The target is a PilZ domain-containing protein from Microbacterium: MGSNRRYSIQLDRLADDRILETIAAKGALQSLTASEIGLGRVPLTIDPQPTRRVKAWVRFGDTPVKVDAVAVRWTSRAVGIEFDVKGVRHRCWVWEGAVDSVDG

The starting nanobody, numbered sequentially along its chain: QVQLVESGGGLVQAGGSLRLSCAASGRTSSINSMGWFRQAPGKEREFVAAIKVRLGLPYYADSVKGRFTISRDNAKNTVYLQMNSLKPEDTAVYYCAAGSGIFYDGGGPEENVYWGQGTQVTVSS

Folding the sequences together gives this model.
């Protein structure tokens, strides 16, 4: 079973869902490298039941876009997130500074 | 200037629990991280746990994962360290730290870190 199977989460997301779909179709989702994340140098935390909702800046190609996501793992430098675009699950690592709490 | 006030240390039997608190006061707007380090006699100070203030994301040393929980009171500049399943090797002076960057990054705590005076935790067998 492939771990990239999409879950159809019924999300009444931002009014920008069509724009996000277009951006996602035109560029590869960027992700931080293991070195940038600090793997092997700083503690890695994995949330076994991820519920931490966040907003995060990601890049598809060179186009930045802010998405609603779930924080699933992190180091002191970076946050691993998951989010859906039209039923397609995306995963990437972004810098901690690119992430905001939903509840403030 | 930031002042850190620690509490909750003491003597406890192995397998027991303690909860440490650290309250920050003063010019706290520059604090992005709060956490705990510890130092046992004859050993170097080591990272225990920290939390990013803005996102509330906790970080732990491998030696304490699953046993210790760091948390933050959103209404206060206060962090707590819940220490469960304590072992004699957890015996140390525990120091609260706060600042713009206190995370362990391969060397030690970064500069511009404020430190508490430390609180003794002693775990007897």

Every structure and binding outcome here is predicted by computation rather than measured.

## Charge at position 54

What does R54→D + Y104→W do? In the binder's CDR2, R54 forms salt bridges with target E96 and D100 and hydrogen-bonds to the backbone of E96 and V99. In CDR3, Y104 grazes target R41, V42 and S76.

Predicted binding is greatly reduced, with no reliable pose, so the starting design remains the parent sequence. An aspartate facing acidic residues probably causes repulsion, though the tryptophan may contribute.

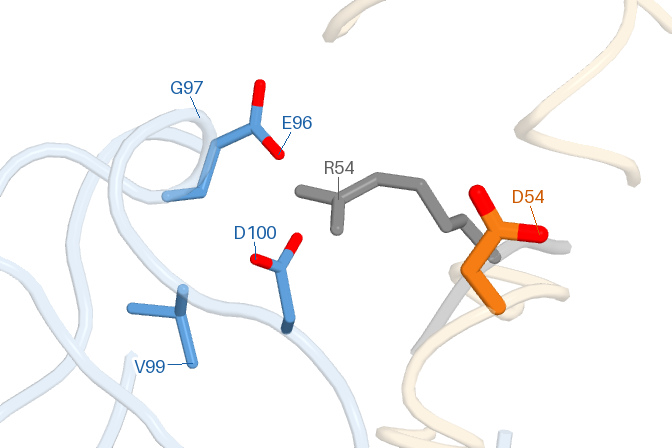
R54→D near target E96, G97, V99 and D100, with the old side chain gray, the new one orange and target residues blue. Each close-up shows one of several predicted models, with close polar atoms joined by dashes; only those that persist from model to model count as bonds in the text.

## A ring at position 55

Binder L55 rests against target E96, V99, D100 and S101. How does L55→F fare?

The predicted effect is strongly negative, and the mutation is dropped. No convincing complex emerges, perhaps because a rigid ring cannot fit where leucine does.

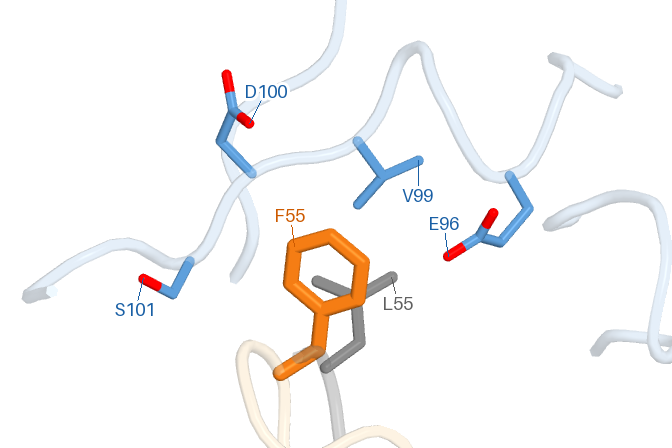
L55→F beside target E96, V99, D100 and S101.

## An acid at position 106

What follows from G106→E, at a CDR3 glycine that only brushes target R41?

Predicted binding is essentially unchanged, and the parent sequence stays. The glutamate merely skims target S76, apparently finding no partner for its charge.

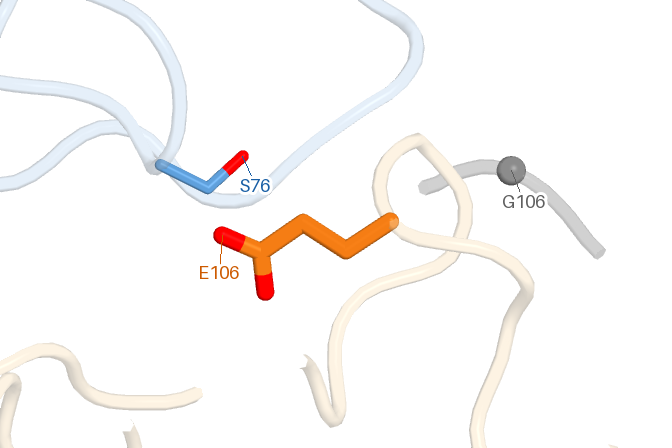
G106→E near target S76, with the old binder laid onto the new pose.

## A hydroxyl at position 103

Binder F103 lies against target S76. What happens with F103→Y?

The candidate is set aside with reduced predicted binding. Its pose is uncertain, but the added hydroxyl may be crowded or buried without a partner.

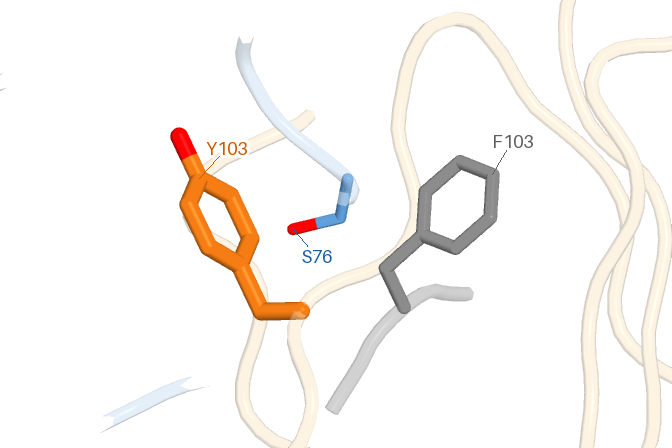
F103→Y beside target S76.

## Positions 52, 56 and 57

How does CDR2 respond to K52→N + G56→Y + L57→V? Binder K52 contacts target E96, G56 grazes target R52, and L57 sits against target R52 and W74.

Predicted binding is sharply reduced, and none of these mutations is kept. With no dependable pose, shortened side chains and lost glycine flexibility are both plausible causes.

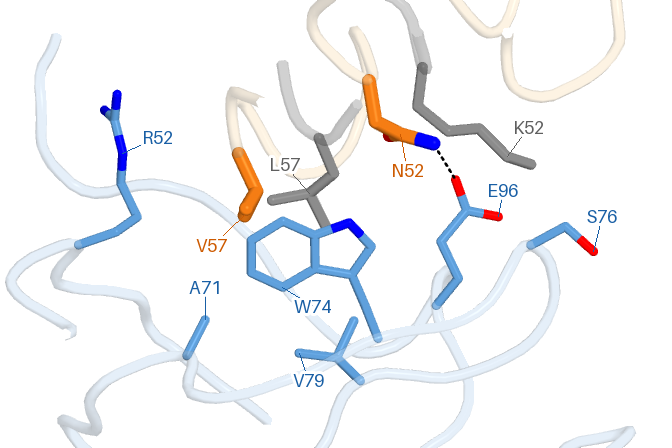
L57→V and K52→N among target R52, A71, W74, S76, V79 and E96.

## A methyl and an isomer

What about G56→A + L57→I, where the binder meets target R52 and W74?

The predicted effect is strongly negative, so the parent sequence stands. The candidate cannot be placed reliably. The loop may need glycine's backbone angles, leucine's branching, or both.

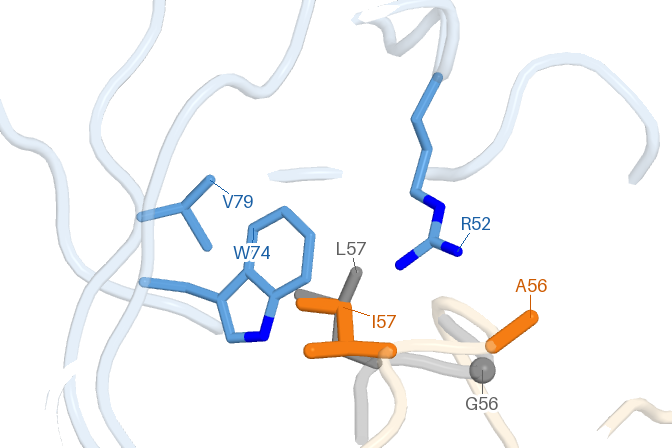
L57→I and G56→A near target R52, W74 and V79.

## Glycine and proline in CDR2

Binder P58 leans on target W74, and its backbone hydrogen-bonds to T45 and W74, while G56 brushes target R52. What does G56→I + P58→L bring?

It brings much reduced predicted binding and is discarded. No clear pose appears, possibly because glycine and proline together set the loop's shape.

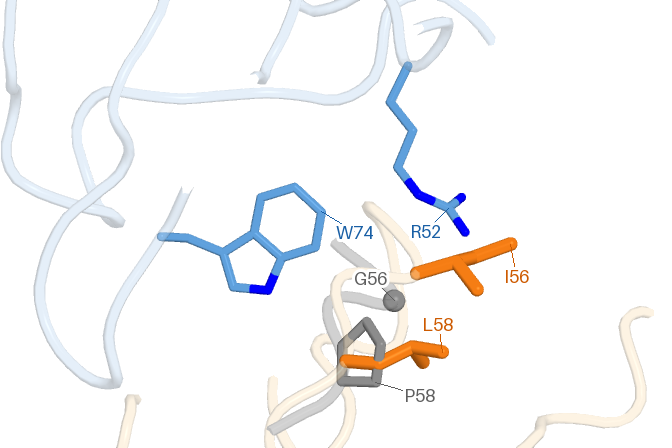
P58→L and G56→I beside target R52 and W74.

## Aromatic to aliphatic

What is the effect of Y59→V + F103→L? Binder Y59 lies along target W74, T75 and S76 and hydrogen-bonds to the T75 backbone, while F103 meets S76.

Predicted binding is reduced, and both rings stay. The pose is unresolved; smaller side chains probably cover this patch less well, though either mutation could be responsible.

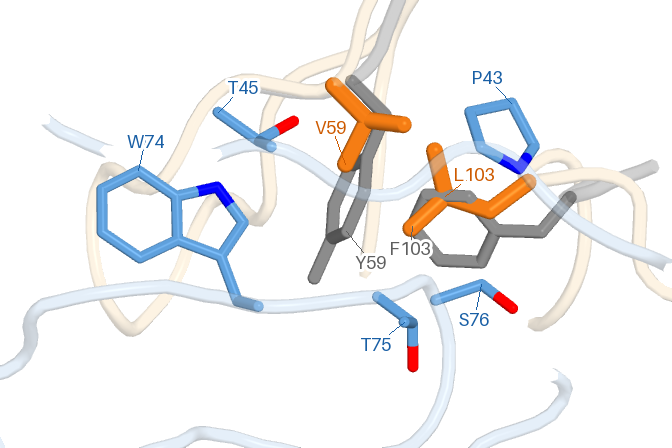
Y59→V and F103→L near target P43, T45, W74, T75 and S76.

## A ring at position 54

How does R54→Y fare, replacing the arginine that engages target E96, V99 and D100?

The predicted effect is heavily negative, and arginine is retained. No trustworthy pose results. Tyrosine cannot form salt bridges, so both mutations tried here fit a need for positive charge.

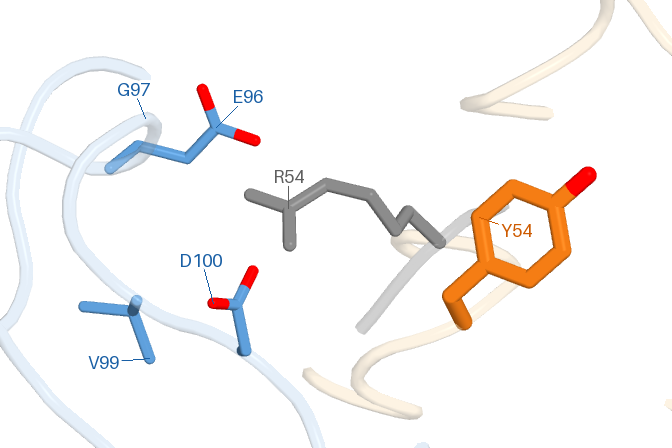
R54→Y beside target E96, G97, V99 and D100.

## Positions 56 to 58

What comes of G56→Y + L57→D + P58→I, in the binder stretch that meets target T45, R52 and W74?

Predicted binding is greatly reduced, leaving the parent sequence in place. The complex is uncertain, but a reshaped loop and a charge against the tryptophan ring are both likely costs.

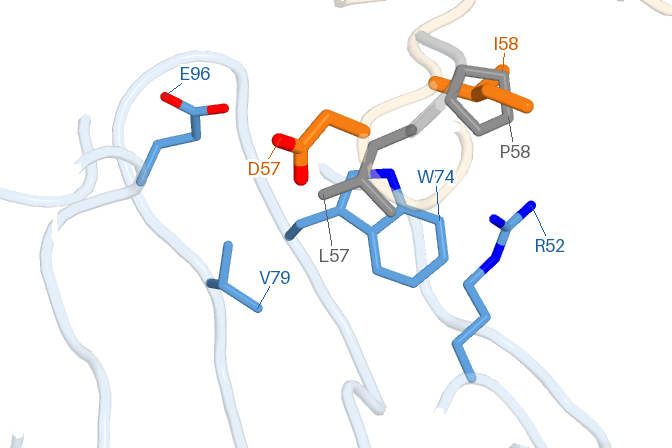
L57→D and P58→I laid onto the earlier design's pose, near target R52, W74, V79 and E96.

## Polar residues in two loops

Binder L55 contacts target E96 and V99 through S101, L57 contacts R52 and W74, and the D105 backbone hydrogen-bonds to target R41. What does L55→E + L57→T + D105→N do?

The candidate is rejected, with a strongly negative predicted effect and no settled pose. Losing both leucines may remove nonpolar contact, and the glutamate may repel the target's acids.

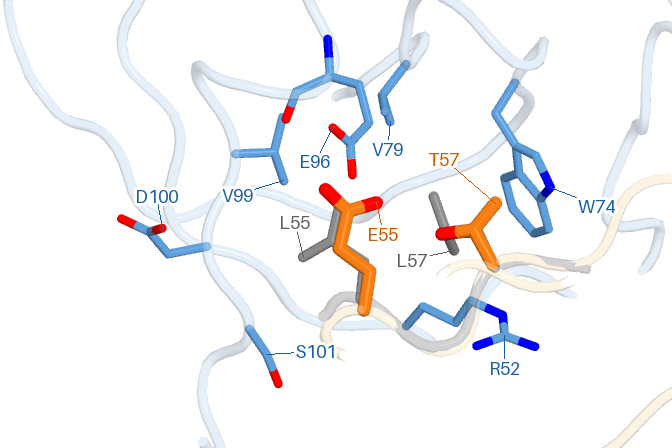
L55→E and L57→T laid onto the earlier design's pose, near target R52, W74, V79, E96, V99, D100 and S101.

## Charges across CDR2

What about K52→R + G56→E + L57→K? Binder K52 touches target E96, G56 skims target R52, and L57 rests on target R52 and W74.

Predicted binding is severely reduced, and nothing carries forward. There is no credible pose to explain why, although this candidate, like several earlier ones, gives up both G56 and L57.

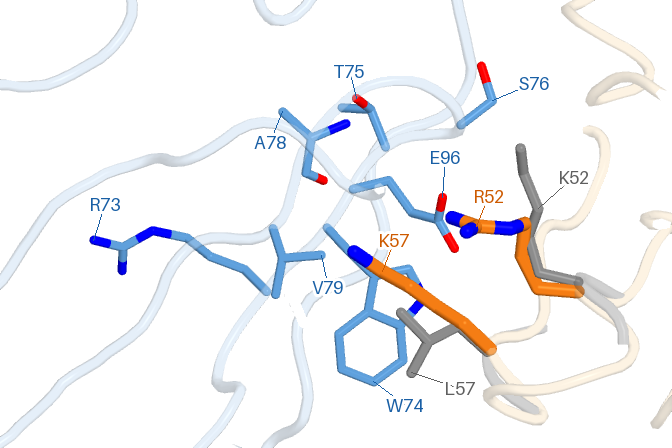
L57→K and K52→R laid onto the earlier design's pose, near target W74, T75, S76, V79 and E96.

## Methionine at position 105

Binder D105 hydrogen-bonds to target R41 through its backbone. How does D105→M fare?

The predicted effect is negative, and the mutation is dropped. The pose is unclear, but a long nonpolar side chain may sit poorly near target R41 and R77.

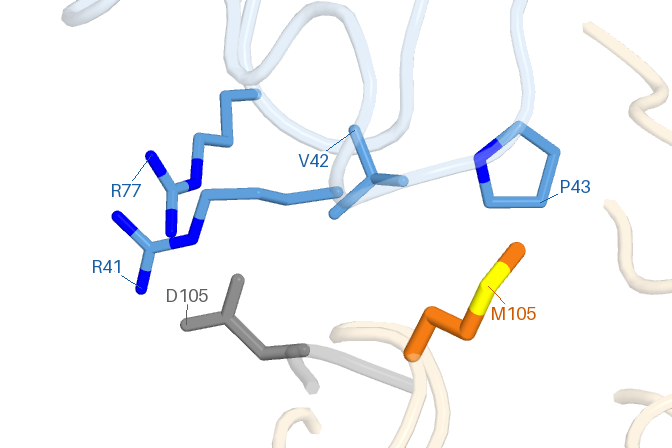
D105→M near target R41, V42, P43 and R77.

## Charges in CDR1 and CDR3

What happens with N32→R + G107→D, at binder positions with no consistent target contact?

Predicted binding is improved, and this candidate becomes the parent sequence. Neither new residue holds a steady contact, although binder K52 now meets target S76. The contacts do not clearly explain the gain.

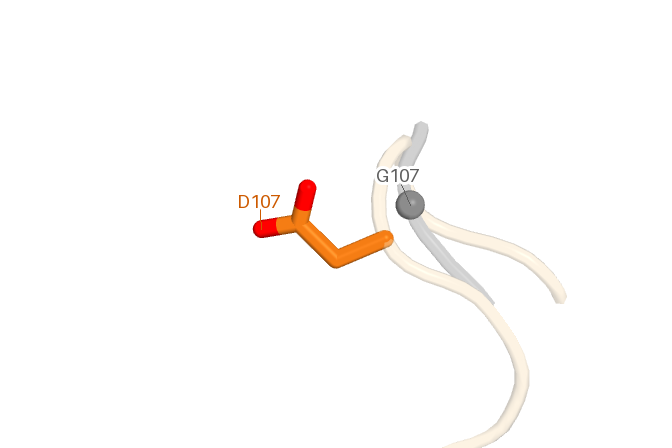
G107→D, with no target residue close enough to be drawn.

## Positions 59, 104 and 105

What does Y59→F + Y104→D + D105→P do? Binder Y59 lies along target W74 through S76 and hydrogen-bonds to the T75 backbone. Y104 and D105 graze target R41 and V42, and D105 also brushes R77.

The predicted effect is positive, and all three mutations carry forward. F59 keeps its packing without the hydrogen bond, while D104 contacts target V42 and forms a salt bridge with R77. P105 has no lasting contact, and binder K52 loses its packing against S76. The salt bridge plausibly helps, as might a stiffer loop, but no mutation is tested alone.

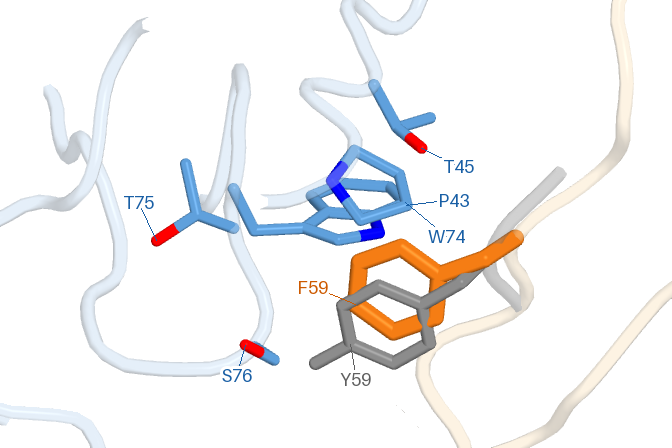
Y59→F near target P43, T45, W74, T75 and S76.

## Histidine at position 59

Binder F59 rests on target W74, T75 and S76. What follows from F59→H?

Predicted binding is about unchanged, so F59 stays. Histidine keeps W74 and T75 but loses S76. In the binder framework, F47 regains contact with target P43, and K65 a hydrogen bond to the L44 backbone. A flat ring may be what counts here.

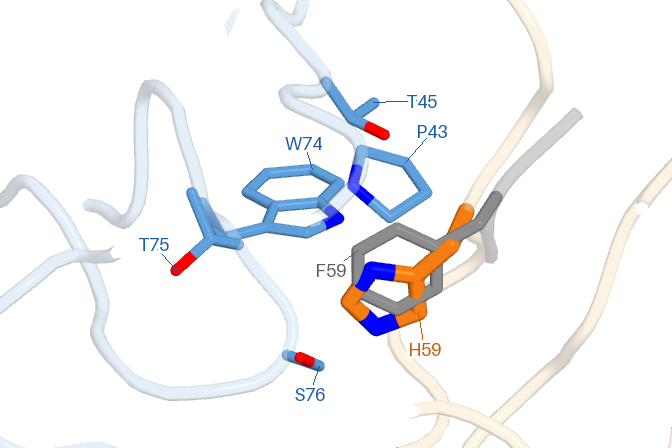
F59→H near target P43, T45, W74, T75 and S76.

## Leucine at position 52

Binder K52 now touches target E96 and hydrogen-bonds to the S76 backbone. How does K52→L fare?

Predicted binding is improved, and the mutation is kept. L52 sits against target S76, binder R32 gains a salt bridge with E96, and F59 trades target S76 for P43. Removing the lysine may free E96 to pair with R32, so the benefit could depend on that arginine.

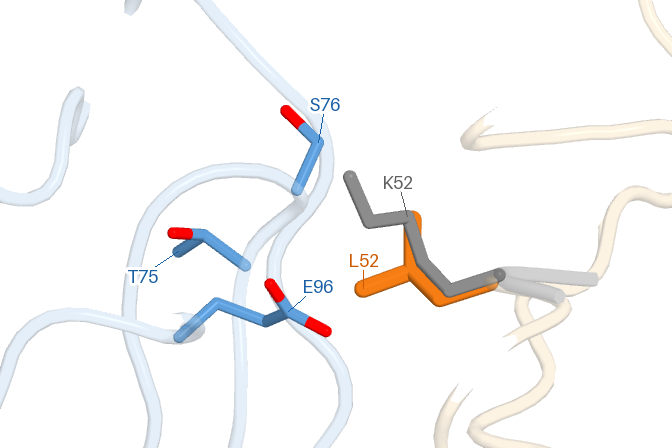
K52→L near target T75, S76 and E96.

## What the predictions favor

The best design carries N32→R + K52→L + Y59→F + Y104→D + D105→P + G107→D. Its predicted binding is greatly improved over the start, and its interface is modelled with confidence.

Its sequence: QVQLVESGGGLVQAGGSLRLSCAASGRTSSIRSMGWFRQAPGKEREFVAAILVRLGLPFYADSVKGRFTISRDNAKNTVYLQMNSLKPEDTAVYYCAAGSGIFDPGDGPEENVYWGQGTQVTVSS

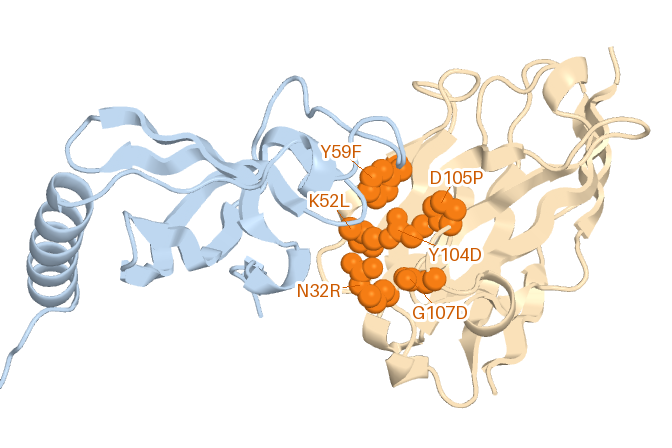
The final complex, with the target pale blue, the binder pale orange and side chains that differ from the start as orange spheres.

The predictions favor an interface built on CDR2. Binder R54 pairs with target E96 and D100, with L55 alongside and CDR1's R32 also reaching E96. L57, P58 and a ring at 59, either phenylalanine or histidine, gather around target W74, while the G56 backbone hydrogen-bonds to target R52. Nonpolar L52 and F103 flank target S76, and acidic D104 meets target R77.

The predictions argue against removing the positive charge at binder position 54, or placing phenylalanine at 55, tyrosine at 103 or methionine at 105. They also favor leaving G56, L57 and P58 intact: every candidate altering them has greatly reduced predicted binding, although none of the three is mutated alone.